Mutating a minibinder against a Campylobacter methyltransferase

The target was a class I SAM-dependent methyltransferase from Campylobacter, possibly a single domain of it. The site spanned helices and strands, with a broad hydrophobic surface and several charged side chains.

Target sequence: MRGLDFGCGSGRQSVLMAEFGIEAYGVDISQKAIEISKQMAAYFDKKVNFSVYDGKKLEFPDEFFDFTACLGGVLNCIPKSELENIAKELQRITKTYICVFYVQEKIDKNGNIPNVGIEHFDCDIEKLFDKFKLIDKSLFHMRDNGLTTTSELLIFKNFLEK

The starting 92-residue minibinder: FKFFFFFFSSSSSSSSPDKIKQLVSFYLHKKRLMKVFKEEFKGSSDEDKEKGKAFLAAVLIYPLFEVAEKTGMSEEEVEEILKEIREEVDDL

Predicted structure:
Amino acid sequence: MRGLDFGCGSGRQSVLMAEFGIEAYGVDISQKAIEISKQMAAYFDKKVNFSVYDGKKLEFPDEFFDFTACLGGVLNCIPKSELENIAKELQRITKTYICVFYVQEKIDKNGNIPNVGIEHFDCDIEKLFDKFKLIDKSLFHMRDNGLTTTSELLIFKNFLEK
Amino acid sequence: FKFFFFFFSSSSSSSSPDKIKQLVSFYLHKKRLMKVFKEEFKGSSDEDKEKGKAFLAAVLIYPLFEVAEKTGMSEEEVEEILKEIREEVDDL
């Protein structure tokens, strides 16, 4: 079974997927993050296929992965103008399941939205993955050092069979 | 699991009520996903079940590590919950 960790960062989720016997792949736009990810996989003696993603086309065949995961608020940091193409590519390469973790709200100790650069919180993730069916939606409320977040974890299944 | 201590270097902690709320939220999420995937597996082939079980484990691990980091869970607490997840997923 093949799984993609889209926006894998330092590779934590990718290595954990491999620990559970998944043929894990990780992609990230940051070459430095990919270098760190490879070192982490080597340290834990796990085989993970890491590659740098250029932000345009995912270099995988149609339905190559059984599932893909967009975790850690990766989509929050991708410019809105690019989200539709990325969602289209993720749906193309995924056979069965897509999992998305999306931060809906982030508030600092003073009640203000902290300076997050390019981070956005107002996208309709369900609409982006419209060729897959939403089968579960969970909300998570987290508090850490006065920072409060509300996030959704969405699970989508391909419409190929009803 | 030597992954746990490697990923958690912070001593950040929630108050006791916030820790309990986040843990309860995680267990309710786990219970709900087990039910969702039990329904998904009705009439599924063994191959499709194996794929779904691997995905379910991956989906549950992410919020567990988020809660563990935010609440300052011990390595032993996380390891016990990971064992529970593995056992419950295998039983589906």
């Amino acid at each position: 079974m093949r799984g993609l960790d889209f926006g894998c960062g330092s590779g934590r989720q990718s290595v954990l997927m491999a620990e559970f016997g998944i043929e894990a792949y990780g992609v990230d736009i940051s070459q430095k993050a990919i270098e760190i990810s490879k070192q982490m996989a080597a340290y834990f003696d796990k085989k993970v296929n890491f590659s740098v993603y250029d932000g345009k086309k995912l270099e995988f065949p149609d339905e190559f992965f059984d599932f893909t995961a967009c975790l850690g608020g990766v989509l929050n940091c991708i410019p809105k103008s690019e989200l539709e193409n990325i969602a289209k590519e993720l749906q193309r390469i995924t056979k069965t399941y897509i999992c998305v973790f999306y931060v809906q709200e982030k508030i600092d100790k003073n009640g203000n939205i902290p300076n997050v650069g390019i981070e956005h919180f107002d996208c309709d993730i369900e609409k982006l993955f419209d060729k897959f069916k939403l089968i579960d939606k969970s909300l998570f409320h987290m508090r850490d050092n006065g920072l409060t977040t509300t996030s959704e974890l969405l699970i989508f299944k391909n419409f190929l069979e009803k | 699991f030597k992954f746990f201590f490697f990923f958690f270097s912070s001593s950040s902690s929630s108050s006791s009520p916030d820790k309990i709320k986040q843990l309860v939220s995680f267990y309710l999420h786990k219970k709900r996903l087990m039910k969702v995937f039990k329904e998904e597996f009705k009439g599924s082939s063994d191959e499709d079940k194996e794929k779904g079980k691997a995905f379910l484990a991956a989906v549950l691990i992410y919020p567990l590590f988020e809660v563990a980091e935010k609440t300052g869970m011990s390595e032993e607490e996380v390891e016990e919950i990971l064992k529970e997840i593995r056992e419950e997923v295998d039983d589906l």

Nothing was measured experimentally; all structures and binding effects are computational predictions. Each round mutated the parent sequence, meaning the best design so far, and was compared with it.

1. F4P/R32H was predicted to improve binding and became the parent sequence. In the binder's N-terminal loop, Phe4 had made no lasting contact, whereas Pro4 rested against target Leu16 and Phe44. In helix 1, His32 hydrogen-bonded to target Asp136, replacing arginine's salt bridge to that residue and its bond to the target's Lys137 backbone. Contacts with target Met142 were also lost. The new hydrophobic packing may have outweighed these losses, but neither mutation was tested alone.

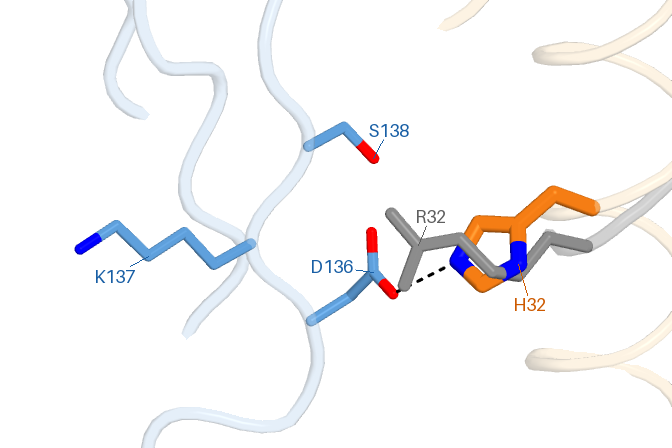
R32H beside target Asp136, Lys137 and Ser138, with the old side chain gray, the new one orange and target residues blue. In every panel, a dashed line is a polar contact in that particular model; the text goes by what most predictions agree on, which may be fewer bonds.

2. With S12D, predicted binding was unchanged, so the parent sequence stayed. The binder's loop serine had hydrogen-bonded to target Asp144, while aspartate found no steady partner. That bond apparently contributed little.

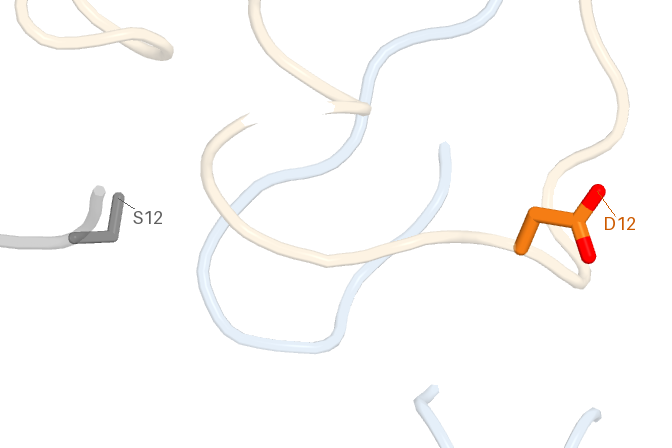
S12D, with the old binder overlaid on the new pose and no target residue near enough to draw.

3. E40Y scored far below the parent sequence and was discarded. Glu40, in binder helix 1, had touched target Ile135 and formed a salt bridge with target Lys157. The mutant could not be placed reliably, so its contacts are unknown. Exchanging a complementary charge for a bulky neutral ring is a plausible cause.

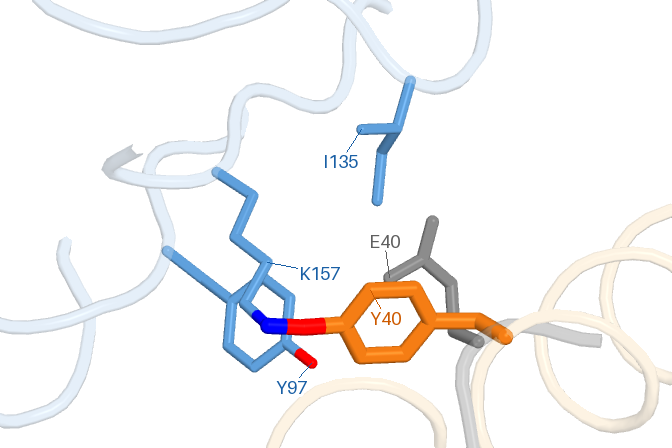
E40Y with target Tyr97, Ile135 and Lys157.

4. K51I was computed to be favorable and was kept. In binder helix 2, Lys51 had touched target Met1 and paired with target Asp66, but also sat near the like charge of target Lys95. Ile51 packed against target Asp66 and Tyr97, and binder Phe55 gained contact with target Ile98. Less repulsion and better nonpolar packing probably more than repaid the lost salt bridge.

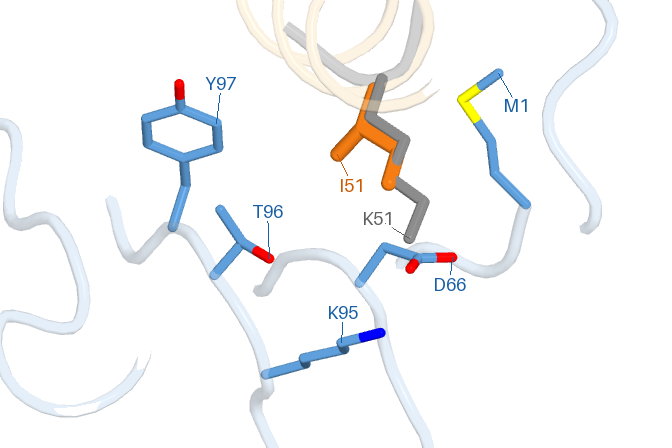
K51I among target Met1, Asp66, Lys95, Thr96 and Tyr97.

5. F6A scored about level with the parent sequence and was not retained. The binder's loop phenylalanine had covered target Met40, Tyr43 and Phe44; alanine only grazed the last. Neighboring binder Phe7 picked up target Phe44, which may have compensated.

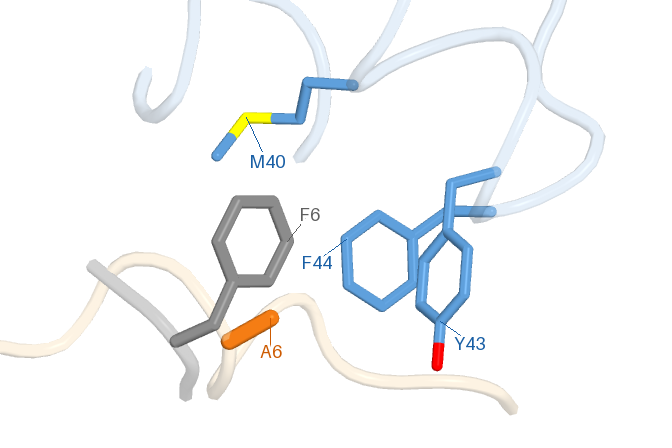
F6A facing target Met40, Tyr43 and Phe44.

6. F55W/Y62F was predicted to impair binding severely and was rejected. Both positions lay in binder helix 2. Phe55 had nestled among target Phe67, Tyr97, Ile98, Cys99 and Ile155. Binder Tyr62 had contacted target Leu71, Gly72 and Phe101, hydrogen-bonding to the glycine's backbone. No trustworthy binding arrangement emerged for the mutant. Tryptophan may have been too large, the tyrosine hydroxyl may have been needed, or both.

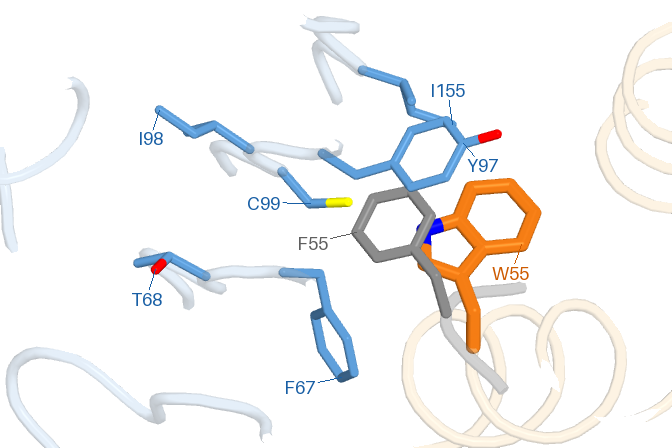
F55W surrounded by target Phe67, Tyr97, Ile98, Cys99 and Ile155.

7. After I51D, predicted binding was greatly reduced, and isoleucine stayed. Binder Asp51 touched target Met1 but gave up the packing on target Asp66 and Tyr97, placing its negative charge near that same Asp66. Binder Phe55 lost target Ile98, and binder Ala58 lost its backbone hydrogen bond to target Gln13, although binder Tyr62 now reached that glutamine. Lysine and aspartate each met a like charge here, which suggests why an uncharged, hydrophobic residue fared best.

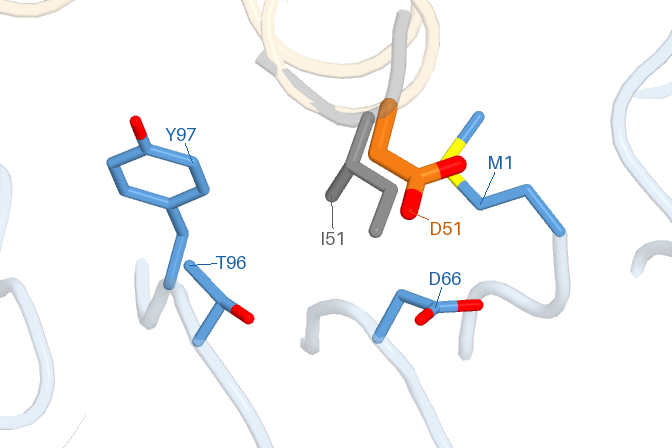
I51D near target Met1, Asp66, Thr96 and Tyr97.

8. L33F was computed to be neutral and was set aside. In binder helix 1, leucine had touched target Ile155, and the larger ring added target Leu153. The binder shifted, gaining hydrophobic contacts along helix 2 while losing some from its N-terminal loop. The gains and losses may have cancelled.

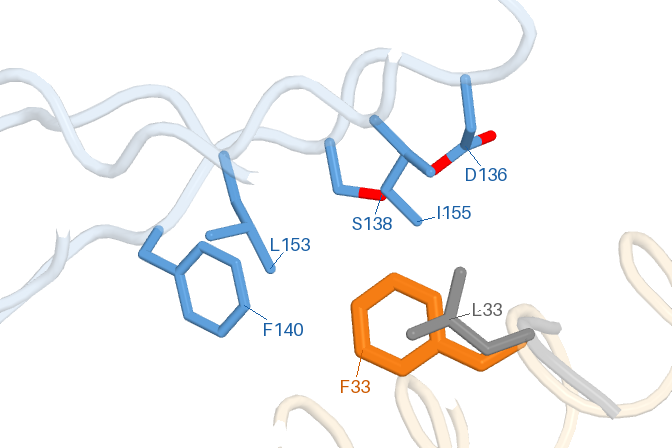
L33F with target Asp136, Ser138, Phe140, Leu153 and Ile155.

9. F1I/F3I left predicted binding unchanged, and neither mutation was kept. Binder residue 1 touched target Glu19 either way, while residue 3 traded packing on target Leu16 for a glancing contact with target Phe44. The tip of the loop did not seem to need aromatic rings.

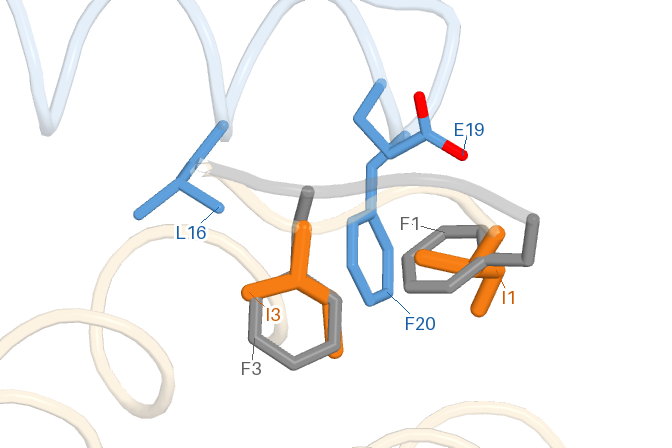
F1I/F3I alongside target Leu16, Glu19 and Phe20.

10. A57L scored about the same as the parent sequence, which stood. Both side chains, in binder helix 2, lay against target Phe20, so the extra bulk fitted but found no new partner. Elsewhere, binder Phe7 lost contact with target Arg12.

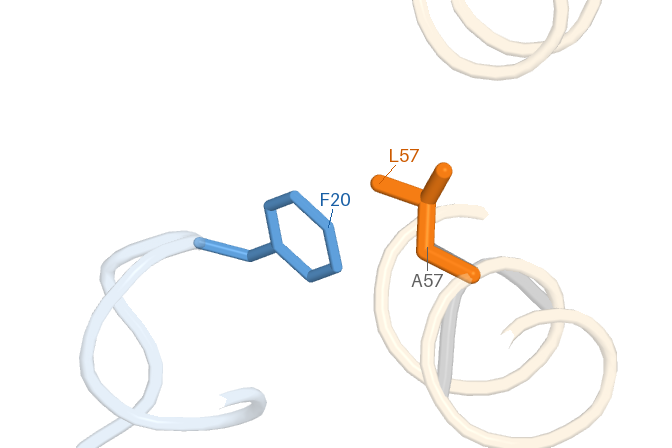
A57L next to target Phe20.

11. S44K/E50K/A57L scored above the parent sequence and replaced it. Binder Ser44, in a loop, had lacked a stable contact; Lys44 hydrogen-bonded to the backbone of target Lys162, despite approaching the positive target Lys157. In binder helix 2, residue 50 still only brushed target Met1, and residue 57 still met target Phe20. Binder Glu40 gained packing and a hydrogen bond with target Tyr97, binder His29 reached target Leu153, and binder Leu33 lost target Ile155. Since A57L alone had been neutral, one or both lysines probably contributed, perhaps in concert with it.

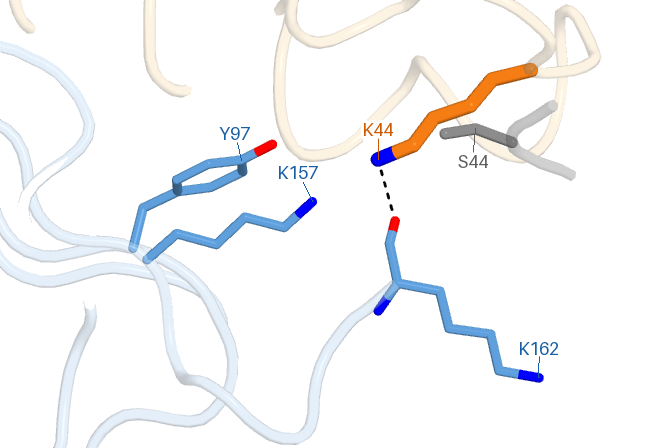
S44K with target Tyr97, Lys157 and Lys162.

12. L33F/K70L was computed to be unfavorable and was dropped. Binder Phe33 kept leucine's contact with target Leu153 and added target Ser138 and Ile155, while binder His29 left target Leu153 and bonded to the target's Leu139 backbone. In helix 2, binder Leu70 retained contact with target Met142 and Asp144 but could not form lysine's salt bridge to the latter. Placing a large greasy group beside that carboxylate may have been costly. However, L33F had been neutral only on an earlier parent, so the blame cannot be assigned.

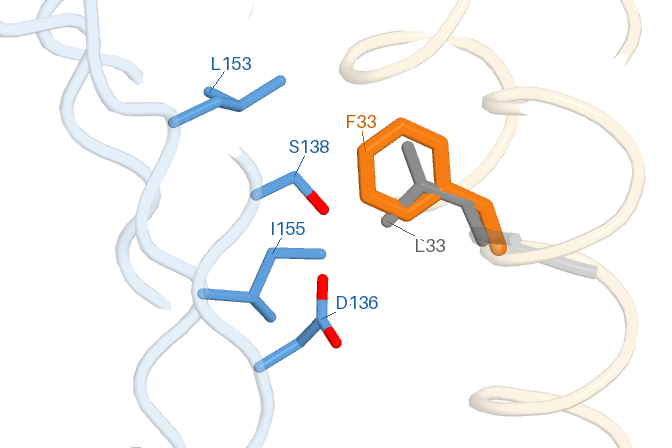
L33F amid target Asp136, Ser138, Leu153 and Ile155.

13. Predicted binding was unchanged by S25Q, which was not carried forward. Ser25 in binder helix 1 had scarcely reached the target; glutamine lay against target Phe140 and hydrogen-bonded to the target's His141 backbone. Other packing was both gained and lost, and the contacts do not clearly explain the absence of a benefit.

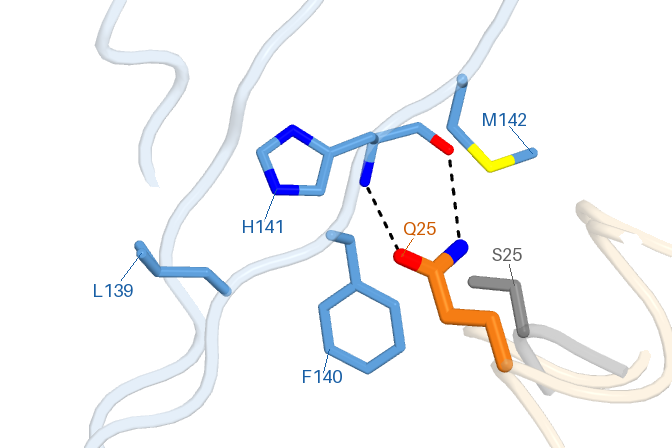
S25Q along target Leu139, Phe140, His141 and Met142.

14. F3I/I61L/E69T scored on a par with the parent sequence and was passed over. Binder residue 3 left target Glu19 and Phe20, just skimming target Phe44. In helix 2, binder Leu61 kept target Leu16 and Phe20 but lost target Gln13, and binder Thr69 gave up glutamate's salt bridge to target Arg12. Binder Tyr62 also lost its hydrogen bond to target Gly72. Tolerance of that loss hints that tryptophan was the larger problem in round 6, without proving it.

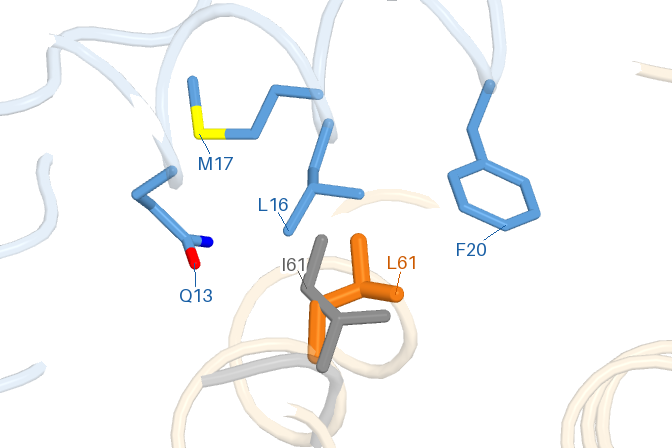
I61L against target Gln13, Leu16, Met17 and Phe20.

15. S25E/L33H/K70A was predicted to neither improve nor impair binding, leaving the parent sequence in place. Binder Glu25 packed with target Phe140 and His141, which serine had hardly touched, and both it and binder Gln22 bonded to that histidine's backbone. Binder His33 preserved contact with target Leu153. Binder Ala70 still touched target Asp144 but lost the salt bridge and target Met142. That bridge therefore seemed dispensable, or replaceable by the new hydrogen bonds.

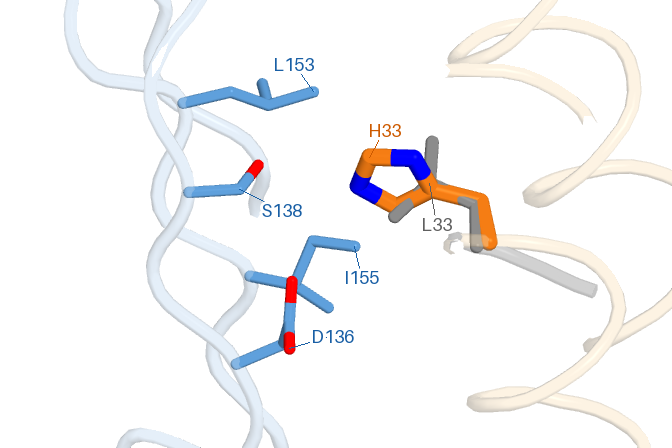
L33H beside target Asp136, Ser138, Leu153 and Ile155.

The best design came from round 11 and carried F4P/R32H/S44K/E50K/K51I/A57L. It scored far above the starting design, and its interface was predicted with confidence.

Final sequence: FKFPFFFFSSSSSSSSPDKIKQLVSFYLHKKHLMKVFKEEFKGKSDEDKKIGKAFLLAVLIYPLFEVAEKTGMSEEEVEEILKEIREEVDDL

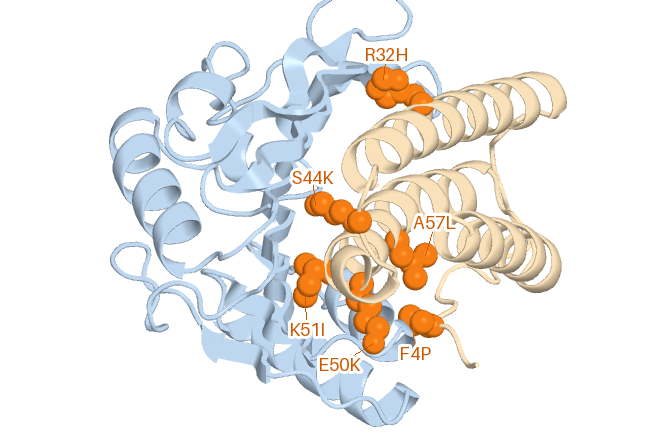
The final complex, with the target pale blue, the binder pale orange and side chains that differ from the start as orange spheres.

For this target, the predictions favored a hydrophobic face on binder helix 2: Ile51 against target Tyr97, Phe55 among target Phe67, Cys99 and Ile155, aliphatic residues at 57 and 61 against target Phe20, and Tyr62 beside target Leu71 and Phe101. Around that face, they favored binder Glu40 paired with target Lys157, along with Pro4/His32 and Lys44/Lys50/Leu57, each supported only as a group. Binder positions 1, 3, 6, 12 and 25 tolerated the substitutions tried, and extra contacts at 25 or 33 brought no predicted gain. The predictions argued against a charge at binder position 51, especially aspartate, against tyrosine at 40, and against the combinations F55W/Y62F and L33F/K70L.